# Side-chain edits in a minibinder against a Blautia sporulation protein homolog

A protein surface that mixes acidic and nonpolar side chains poses a double problem: a binder must cover the nonpolar groups while leaving the carboxylates either water or a polar partner. The site examined here, on the Stage 0 sporulation protein A homolog from an uncultured Blautia species, was of this kind. The effect of each edit, like every structure described, was computed rather than measured.

Target sequence, possibly one domain of the protein: MISEEKRREKYLIDDVPFIREQEVSETTAEIPFFKLRPSRIIKTLLIAEDNDLNYEILEEQLEMYGIHCVRAVNGKECVQLFEGAPSGTYDAILMDMQMPVMNGLDAARAIRALPFPEAKQIPVIALTANAYLEDAQKCKEAGMNDHMSKPVQIEQIIRTVEKWMK

Starting minibinder, 84 residues: DEEDELKRIIYRLLIIFRRYYKKYEKYKHGHGHGHDHDHEHLKQALKILKNFILKAIIYLKSKGFPFKLDDKYKKYFKLLFDLQ

Folding the sequences together gives this model.
Amino acid sequence: MISEEKRREKYLIDDVPFIREQEVSETTAEIPFFKLRPSRIIKTLLIAEDNDLNYEILEEQLEMYGIHCVRAVNGKECVQLFEGAPSGTYDAILMDMQMPVMNGLDAARAIRALPFPEAKQIPVIALTANAYLEDAQKCKEAGMNDHMSKPVQIEQIIRTVEKWMK
Amino acid sequence: DEEDELKRIIYRLLIIFRRYYKKYEKYKHGHGHGHDHDHEHLKQALKILKNFILKAIIYLKSKGFPFKLDDKYKKYFKLLFDLQ
């Protein structure tokens, strides 16, 4: 068994077809993907995401790094959760740009208008359908700190959030 | 333990993949009420999920930990390769 394991990739997974390494994304090949070290500084993220699958994937991946997730299903709920939470509850906000009820631009503006210091300081990171310069400009004008194009990679999320928490 | 945790995550992700792949199949035939963006985003999210599952399995292999797929999940794993 063990010696056959070293001969061919399909012996790593009983009864499953050959997995080509090209079918795994090459963009993250050089970074250890499964170091389950918690982020040293990220503890809790507020995530505004109306798509259940996108949220479930993101939550599962972030929990591997010891990061607790709180979901808002639209921009209005995102503002309400942030406003109602004690200072320091959230380390950053991941804001989907296209949401029903209140979109991400309006939610970011509403957060920045809140009358307490954390509302101006909390990192707000936009999740965009595509990384266009026009969307980046609108996000900056709404008070967002940064943006990432979907589909997002977990390592990029962690790097971006940690960048703005300093 | 880290190995056992990763195996449990793989199984949970396989179940999630199957649930949303069936939803994606409905949209492919034009009977869903989603927008074209939603269908394409669902496809891309499923591709990311597939990639993550495969990387987790390859990682376990690279550490010398055998990963034997429980029989009840074999059909879920095979479904990953139906996504175009």

Each mutant was made from the current lead, meaning the best design up to that point, and was compared with it.

## Lys55Gln

Lys55Gln left predicted binding about the same. The edit replaced a positive charge in binder helix 2 with a neutral amide. Neither this mutant nor the starting design could be placed reliably on the target, so no contacts explained the result, and the edit was dropped.

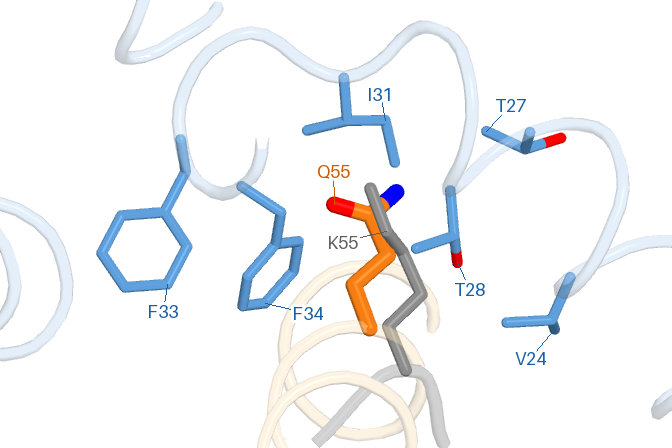
Lys55Gln, with the old side chain in gray, the new one in orange, and target Val24, Thr27, Thr28, Ile31, Phe33 and Phe34 in blue. Here and below, any dashes link polar atoms that lie close in one sampled model; the discussion ignores those that don't recur across predictions.

## Ile16Leu

The Ile16Leu mutant was about as likely to bind as the starting design, by the model. Moving the branch point of this helix 1 side chain preserved its size and nonpolar character. The binder's placement remained uncertain, and isoleucine was retained.

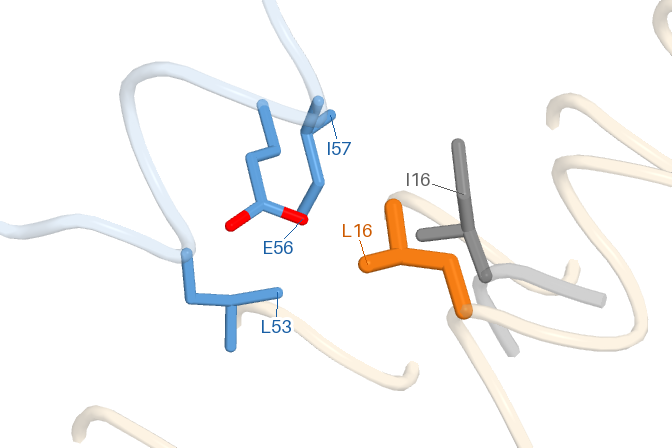
Ile16Leu, shown with target Leu53, Glu56 and Ile57.

## Ala56Gln

Ala56Gln brought no appreciable predicted change. A longer, polar side chain replaced a methyl group in helix 2, but no dependable binding geometry emerged. The starting design remained the current lead.

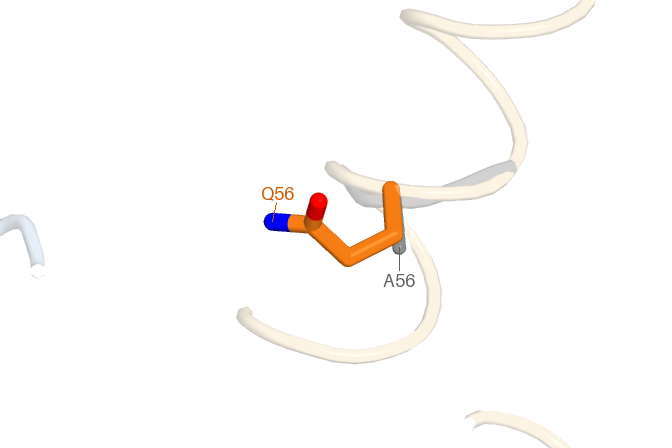
Ala56Gln, with the old binder laid onto the new pose and no target residue near enough to draw.

## Leu54Phe

Leu54Phe was predicted to bind about as well as the current lead. This time a contact could be assigned, with the new ring in helix 2 resting against target Ile19. That nonpolar pairing brought no overall advantage, and the edit was not kept.

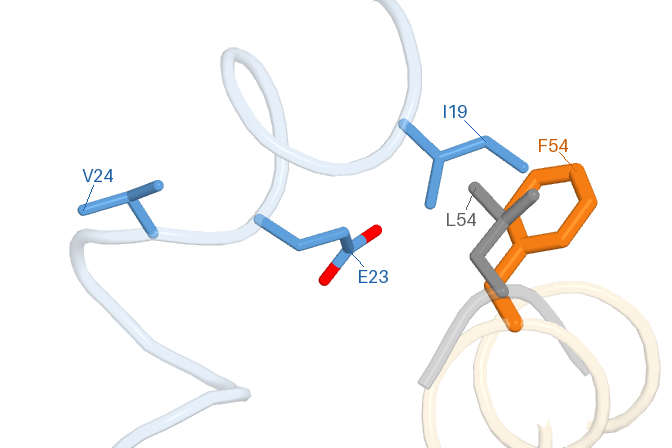
Leu54Phe, shown with target Ile19, Glu23 and Val24.

## Lys55Ser and Phe67Ile

Together, Lys55Ser and Phe67Ile left the prediction essentially unchanged. One removed a charge from helix 2 and the other an aromatic ring from a binder loop. The complex was still too uncertain to interpret, and neither edit was carried forward.

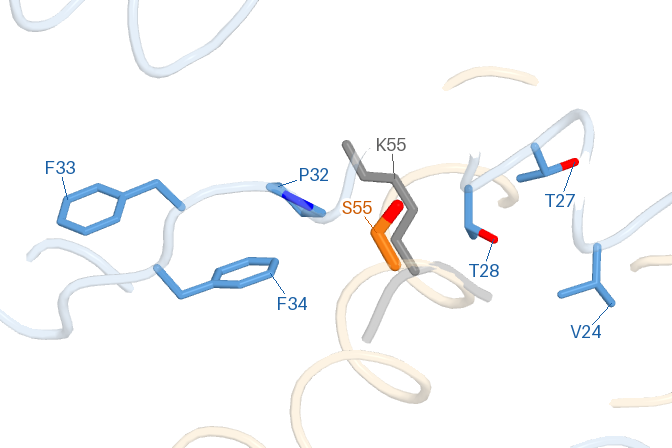
Lys55Ser, shown with target Val24, Thr27, Thr28, Pro32, Phe33 and Phe34.

## Ile48Tyr

Ile48Tyr made the design more likely to bind, by the model. Whereas the isoleucine version had no reliable placement, the tyrosine in helix 2 lay against target Ile57 and Gln61 and formed a hydrogen bond to the latter. A broad ring tipped with a hydroxyl probably suited this spot, where nonpolar and polar groups sat side by side. This mutant became the current lead.

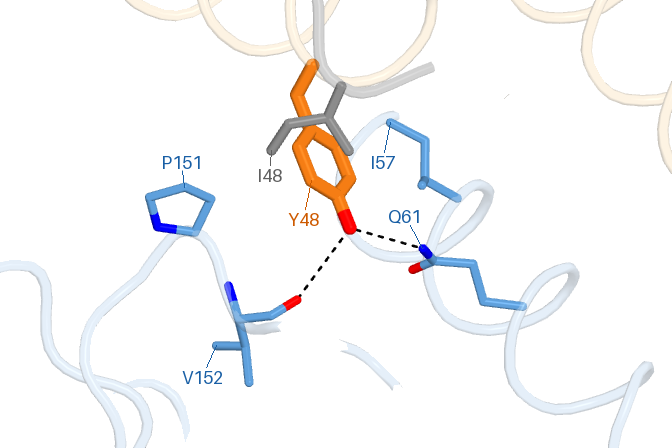
Ile48Tyr, shown with target Ile57, Gln61, Pro151 and Val152.

## Glu2Leu and Leu54Pro

Combining Glu2Leu with Leu54Pro gave a predicted loss. In helix 1, Glu2 had touched target Leu36, whereas leucine found no lasting partner. In helix 2, position 54 moved from target Ile19 to Phe18. The binder shifted, bringing its Ile16 against target Glu56 and its Ile58 against target Phe18, while its Phe77 left target Ile19.

Proline lacks a backbone amide hydrogen and may have distorted the interior of helix 2, although the two edits were not tested separately. Both were discarded.

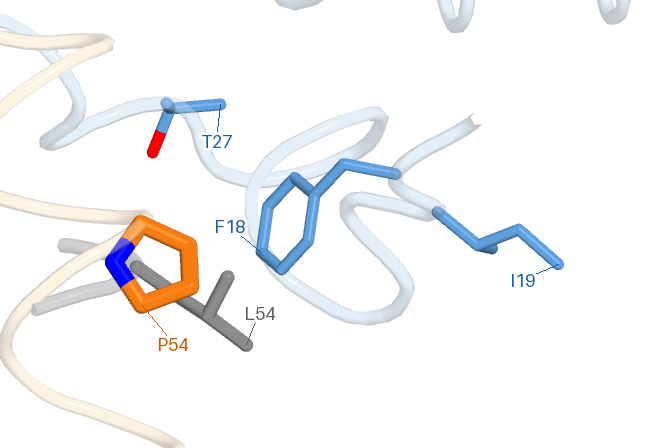
Leu54Pro, shown with target Phe18, Ile19 and Thr27.

## Ala45Ile

The Ala45Ile mutant was predicted to bind worse. The alanine in helix 2 had sat against target Leu53, and with isoleucine the binder could no longer be positioned with confidence. The space probably accommodated a methyl group but not a bulky, branched side chain, even a nonpolar one. Alanine stayed.

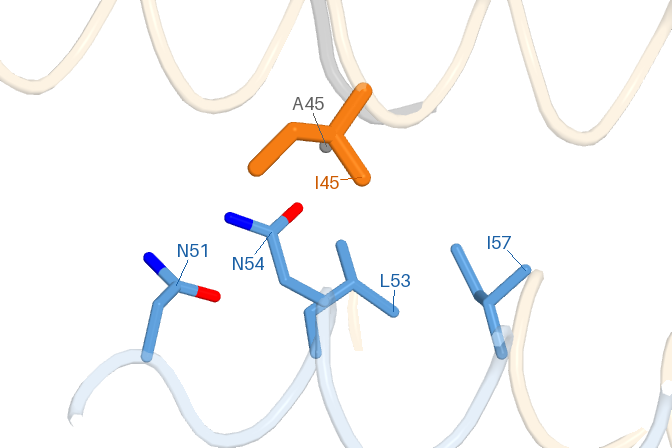
Ala45Ile, shown with target Asn51, Leu53, Asn54 and Ile57.

## Phe52Arg

Phe52Arg caused a large predicted loss. The phenylalanine, one turn along helix 2 from binder Tyr48, had covered target Gln61 and Met64, and the arginine mutant had no well-defined placement. Although the site was rich in acids, this patch apparently called for a nonpolar ring, and burying a charge there would be costly. The edit was rejected.

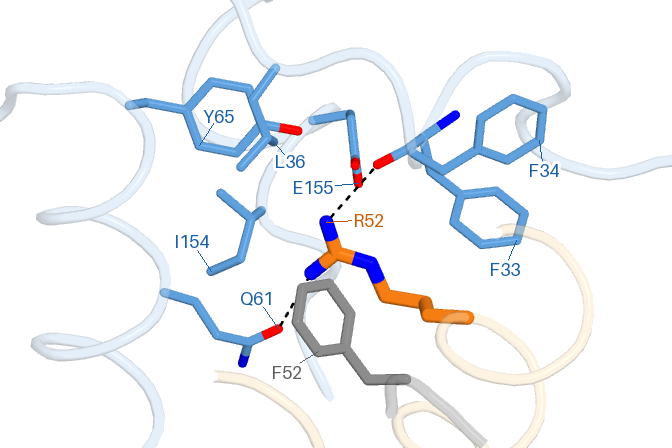
Phe52Arg, shown with target Phe33, Phe34, Leu36, Gln61, Tyr65, Ile154 and Glu155.

## Lys78Gln

With Lys78Gln, the design was less likely to bind, by the model. The lysine in helix 3 had leaned on target Phe18, whereas glutamine made no persistent contact. Lysine's long hydrocarbon stem and positive tip can both interact favorably with an aromatic ring, which may explain why the shorter amide fell short. Lysine was kept.

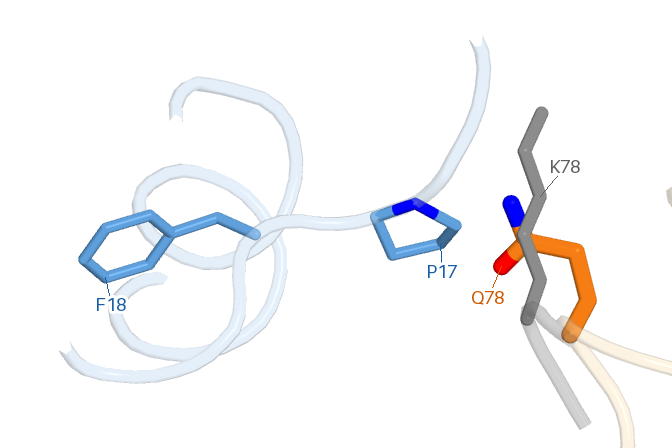
Lys78Gln, shown with target Pro17 and Phe18.

## Glu5Pro

Glu5Pro gave a predicted gain. The glutamate in helix 1 had placed its negative charge near target Glu63, while proline had no regular contact with the target. The benefit therefore probably came from relieving repulsion. Proline is also generally better tolerated near the start of a helix than in its middle. The edit joined Ile48Tyr in the current lead.

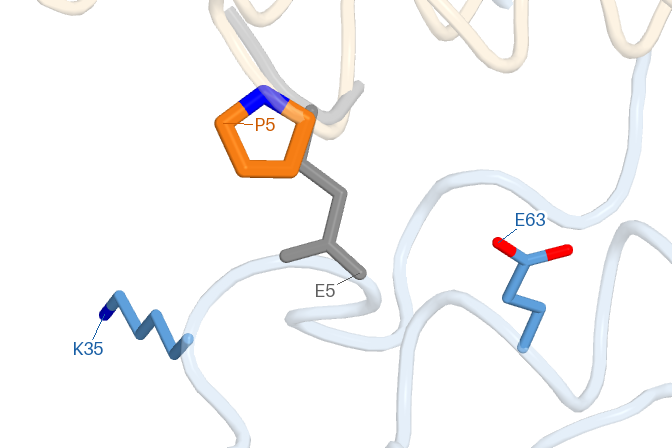
Glu5Pro, shown with target Lys35 and Glu63.

## Ala56Val and Leu69Phe

The mutant carrying Ala56Val and Leu69Phe was predicted to bind far better. In helix 2, Ala56 had touched target Phe34, and valine instead met target Met64. In the binder loop, Leu69 had only grazed target Asp14, and phenylalanine held no consistent contact. Elsewhere, binder Leu6 reached target Leu36 and binder Lys55 reached target Phe34, while binder Phe52 and Ile58 parted from target Phe33 and Ile19, respectively.

Valine may have fitted the nonpolar surface more snugly. Glutamine had made no difference at this position, though in a design still lacking Tyr48. An indirect effect of Phe69 could not be excluded, so the gain belonged to the pair, and both entered the current lead.

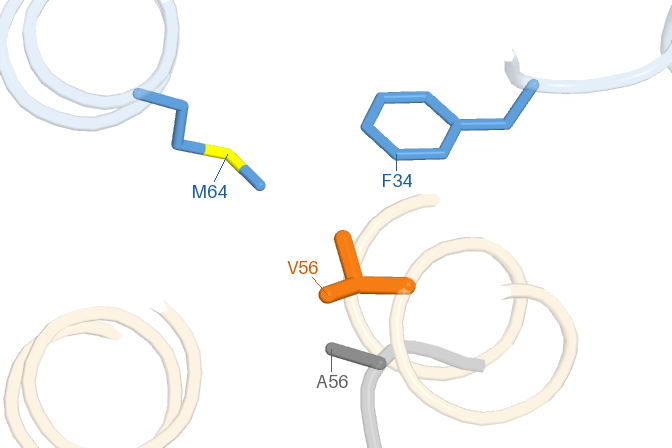
Ala56Val, shown with target Phe34 and Met64.

## Tyr20His

A predicted loss followed Tyr20His. The tyrosine in helix 1 had lain across target Asp52, Leu53 and Glu56, with a hydrogen bond to Glu56. Histidine kept that bond and the first two contacts but lost the packing against Glu56. This suggested that the larger ring's coverage mattered in addition to the hydrogen bond, and tyrosine was retained.

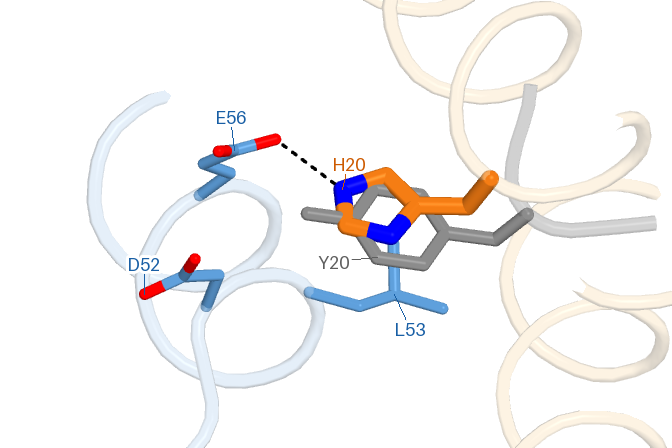
Tyr20His, shown with target Asp52, Leu53 and Glu56.

## Ile58Lys

Ile58Lys was neutral for predicted binding. The isoleucine in helix 2 had rested on target Val24 and Thr28, whereas lysine had no settled partner. The binder shifted and its Phe81 gained a contact with target Phe18, which may have offset the lost packing. The current lead was unchanged.

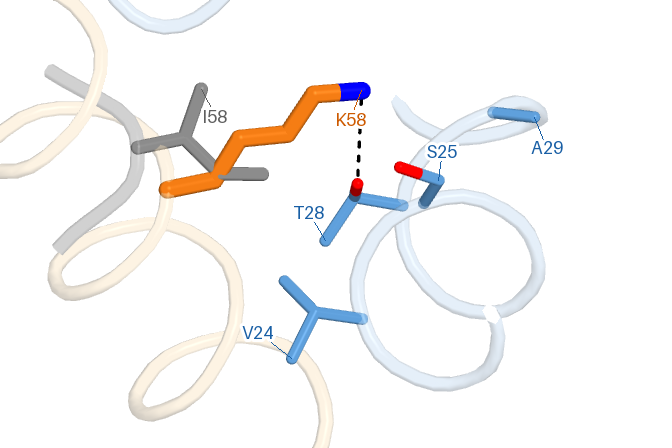
Ile58Lys, shown with target Val24, Ser25, Thr28 and Ala29.

## Asp71Glu

Asp71Glu left the design about as likely to bind, by the model. Neither acid at this helix 3 position engaged the target consistently, so lengthening the side chain plausibly mattered little. Binder Ile57 picked up a contact with target Ile19 without evident benefit, and the edit was not adopted.

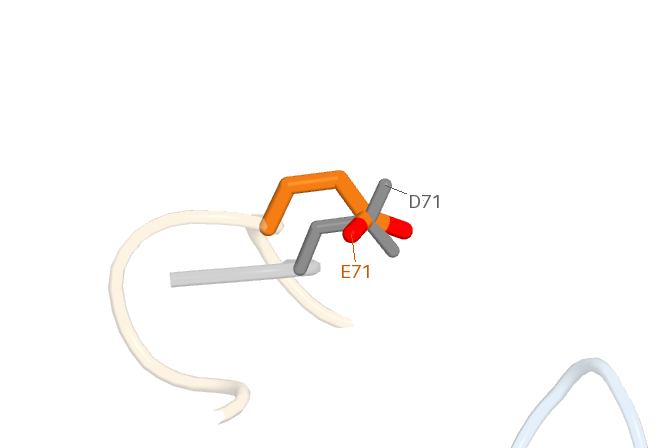
Asp71Glu, with no target residue near enough to draw.

## The design with Glu5Pro, Ile48Tyr, Ala56Val and Leu69Phe

The best design overall carried these four edits. It was predicted to bind far better than the starting design, and its interface was modelled with confidence.

Final sequence: DEEDPLKRIIYRLLIIFRRYYKKYEKYKHGHGHGHDHDHEHLKQALKYLKNFILKVIIYLKSKGFPFKFDDKYKKYFKLLFDLQ

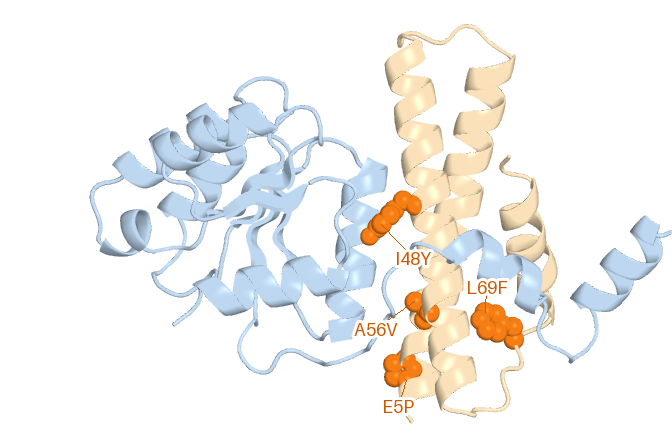
The whole final complex, with the target in pale blue, the binder in pale orange and side chains that differ from the start as orange spheres.

## What the predictions favored at this site

Binder helix 2 carried the center of the interface. The predictions favored a small residue at position 45 against target Leu53, a hydrogen-bonding aromatic at 48 against target Ile57 and Gln61, and a nonpolar ring at 52 against target Phe34, Gln61 and Met64. Valine at 56, also against target Met64, was favored together with phenylalanine at 69. In the final model, binder Tyr48 also bonded to the backbone of target Val152, and binder Lys55 formed a salt bridge with target Glu155.

Helix 1 faced the acidic stretch of the site, where tyrosine was preferred to histidine at binder position 20. Binder Arg12 paired with target Glu60 and Glu63, and binder Arg19 with target Glu56, while the binder's Leu6, Ile9 and Leu13 added packing; none of these five was tested by an edit. In helix 3, Phe77 and Phe81 met target Ile19, and Lys74 met target Phe18. Lysine was preferred to glutamine at 78, although its final partner was target Glu9 rather than Phe18.

The predictions argued against an acid near target Glu63, branched bulk at binder position 45, a charge in place of the ring at 52 and, less certainly, proline within helix 2. Overall, they favored closely fitted nonpolar and aromatic side chains at the center, with positive charges alongside to meet the target's acids.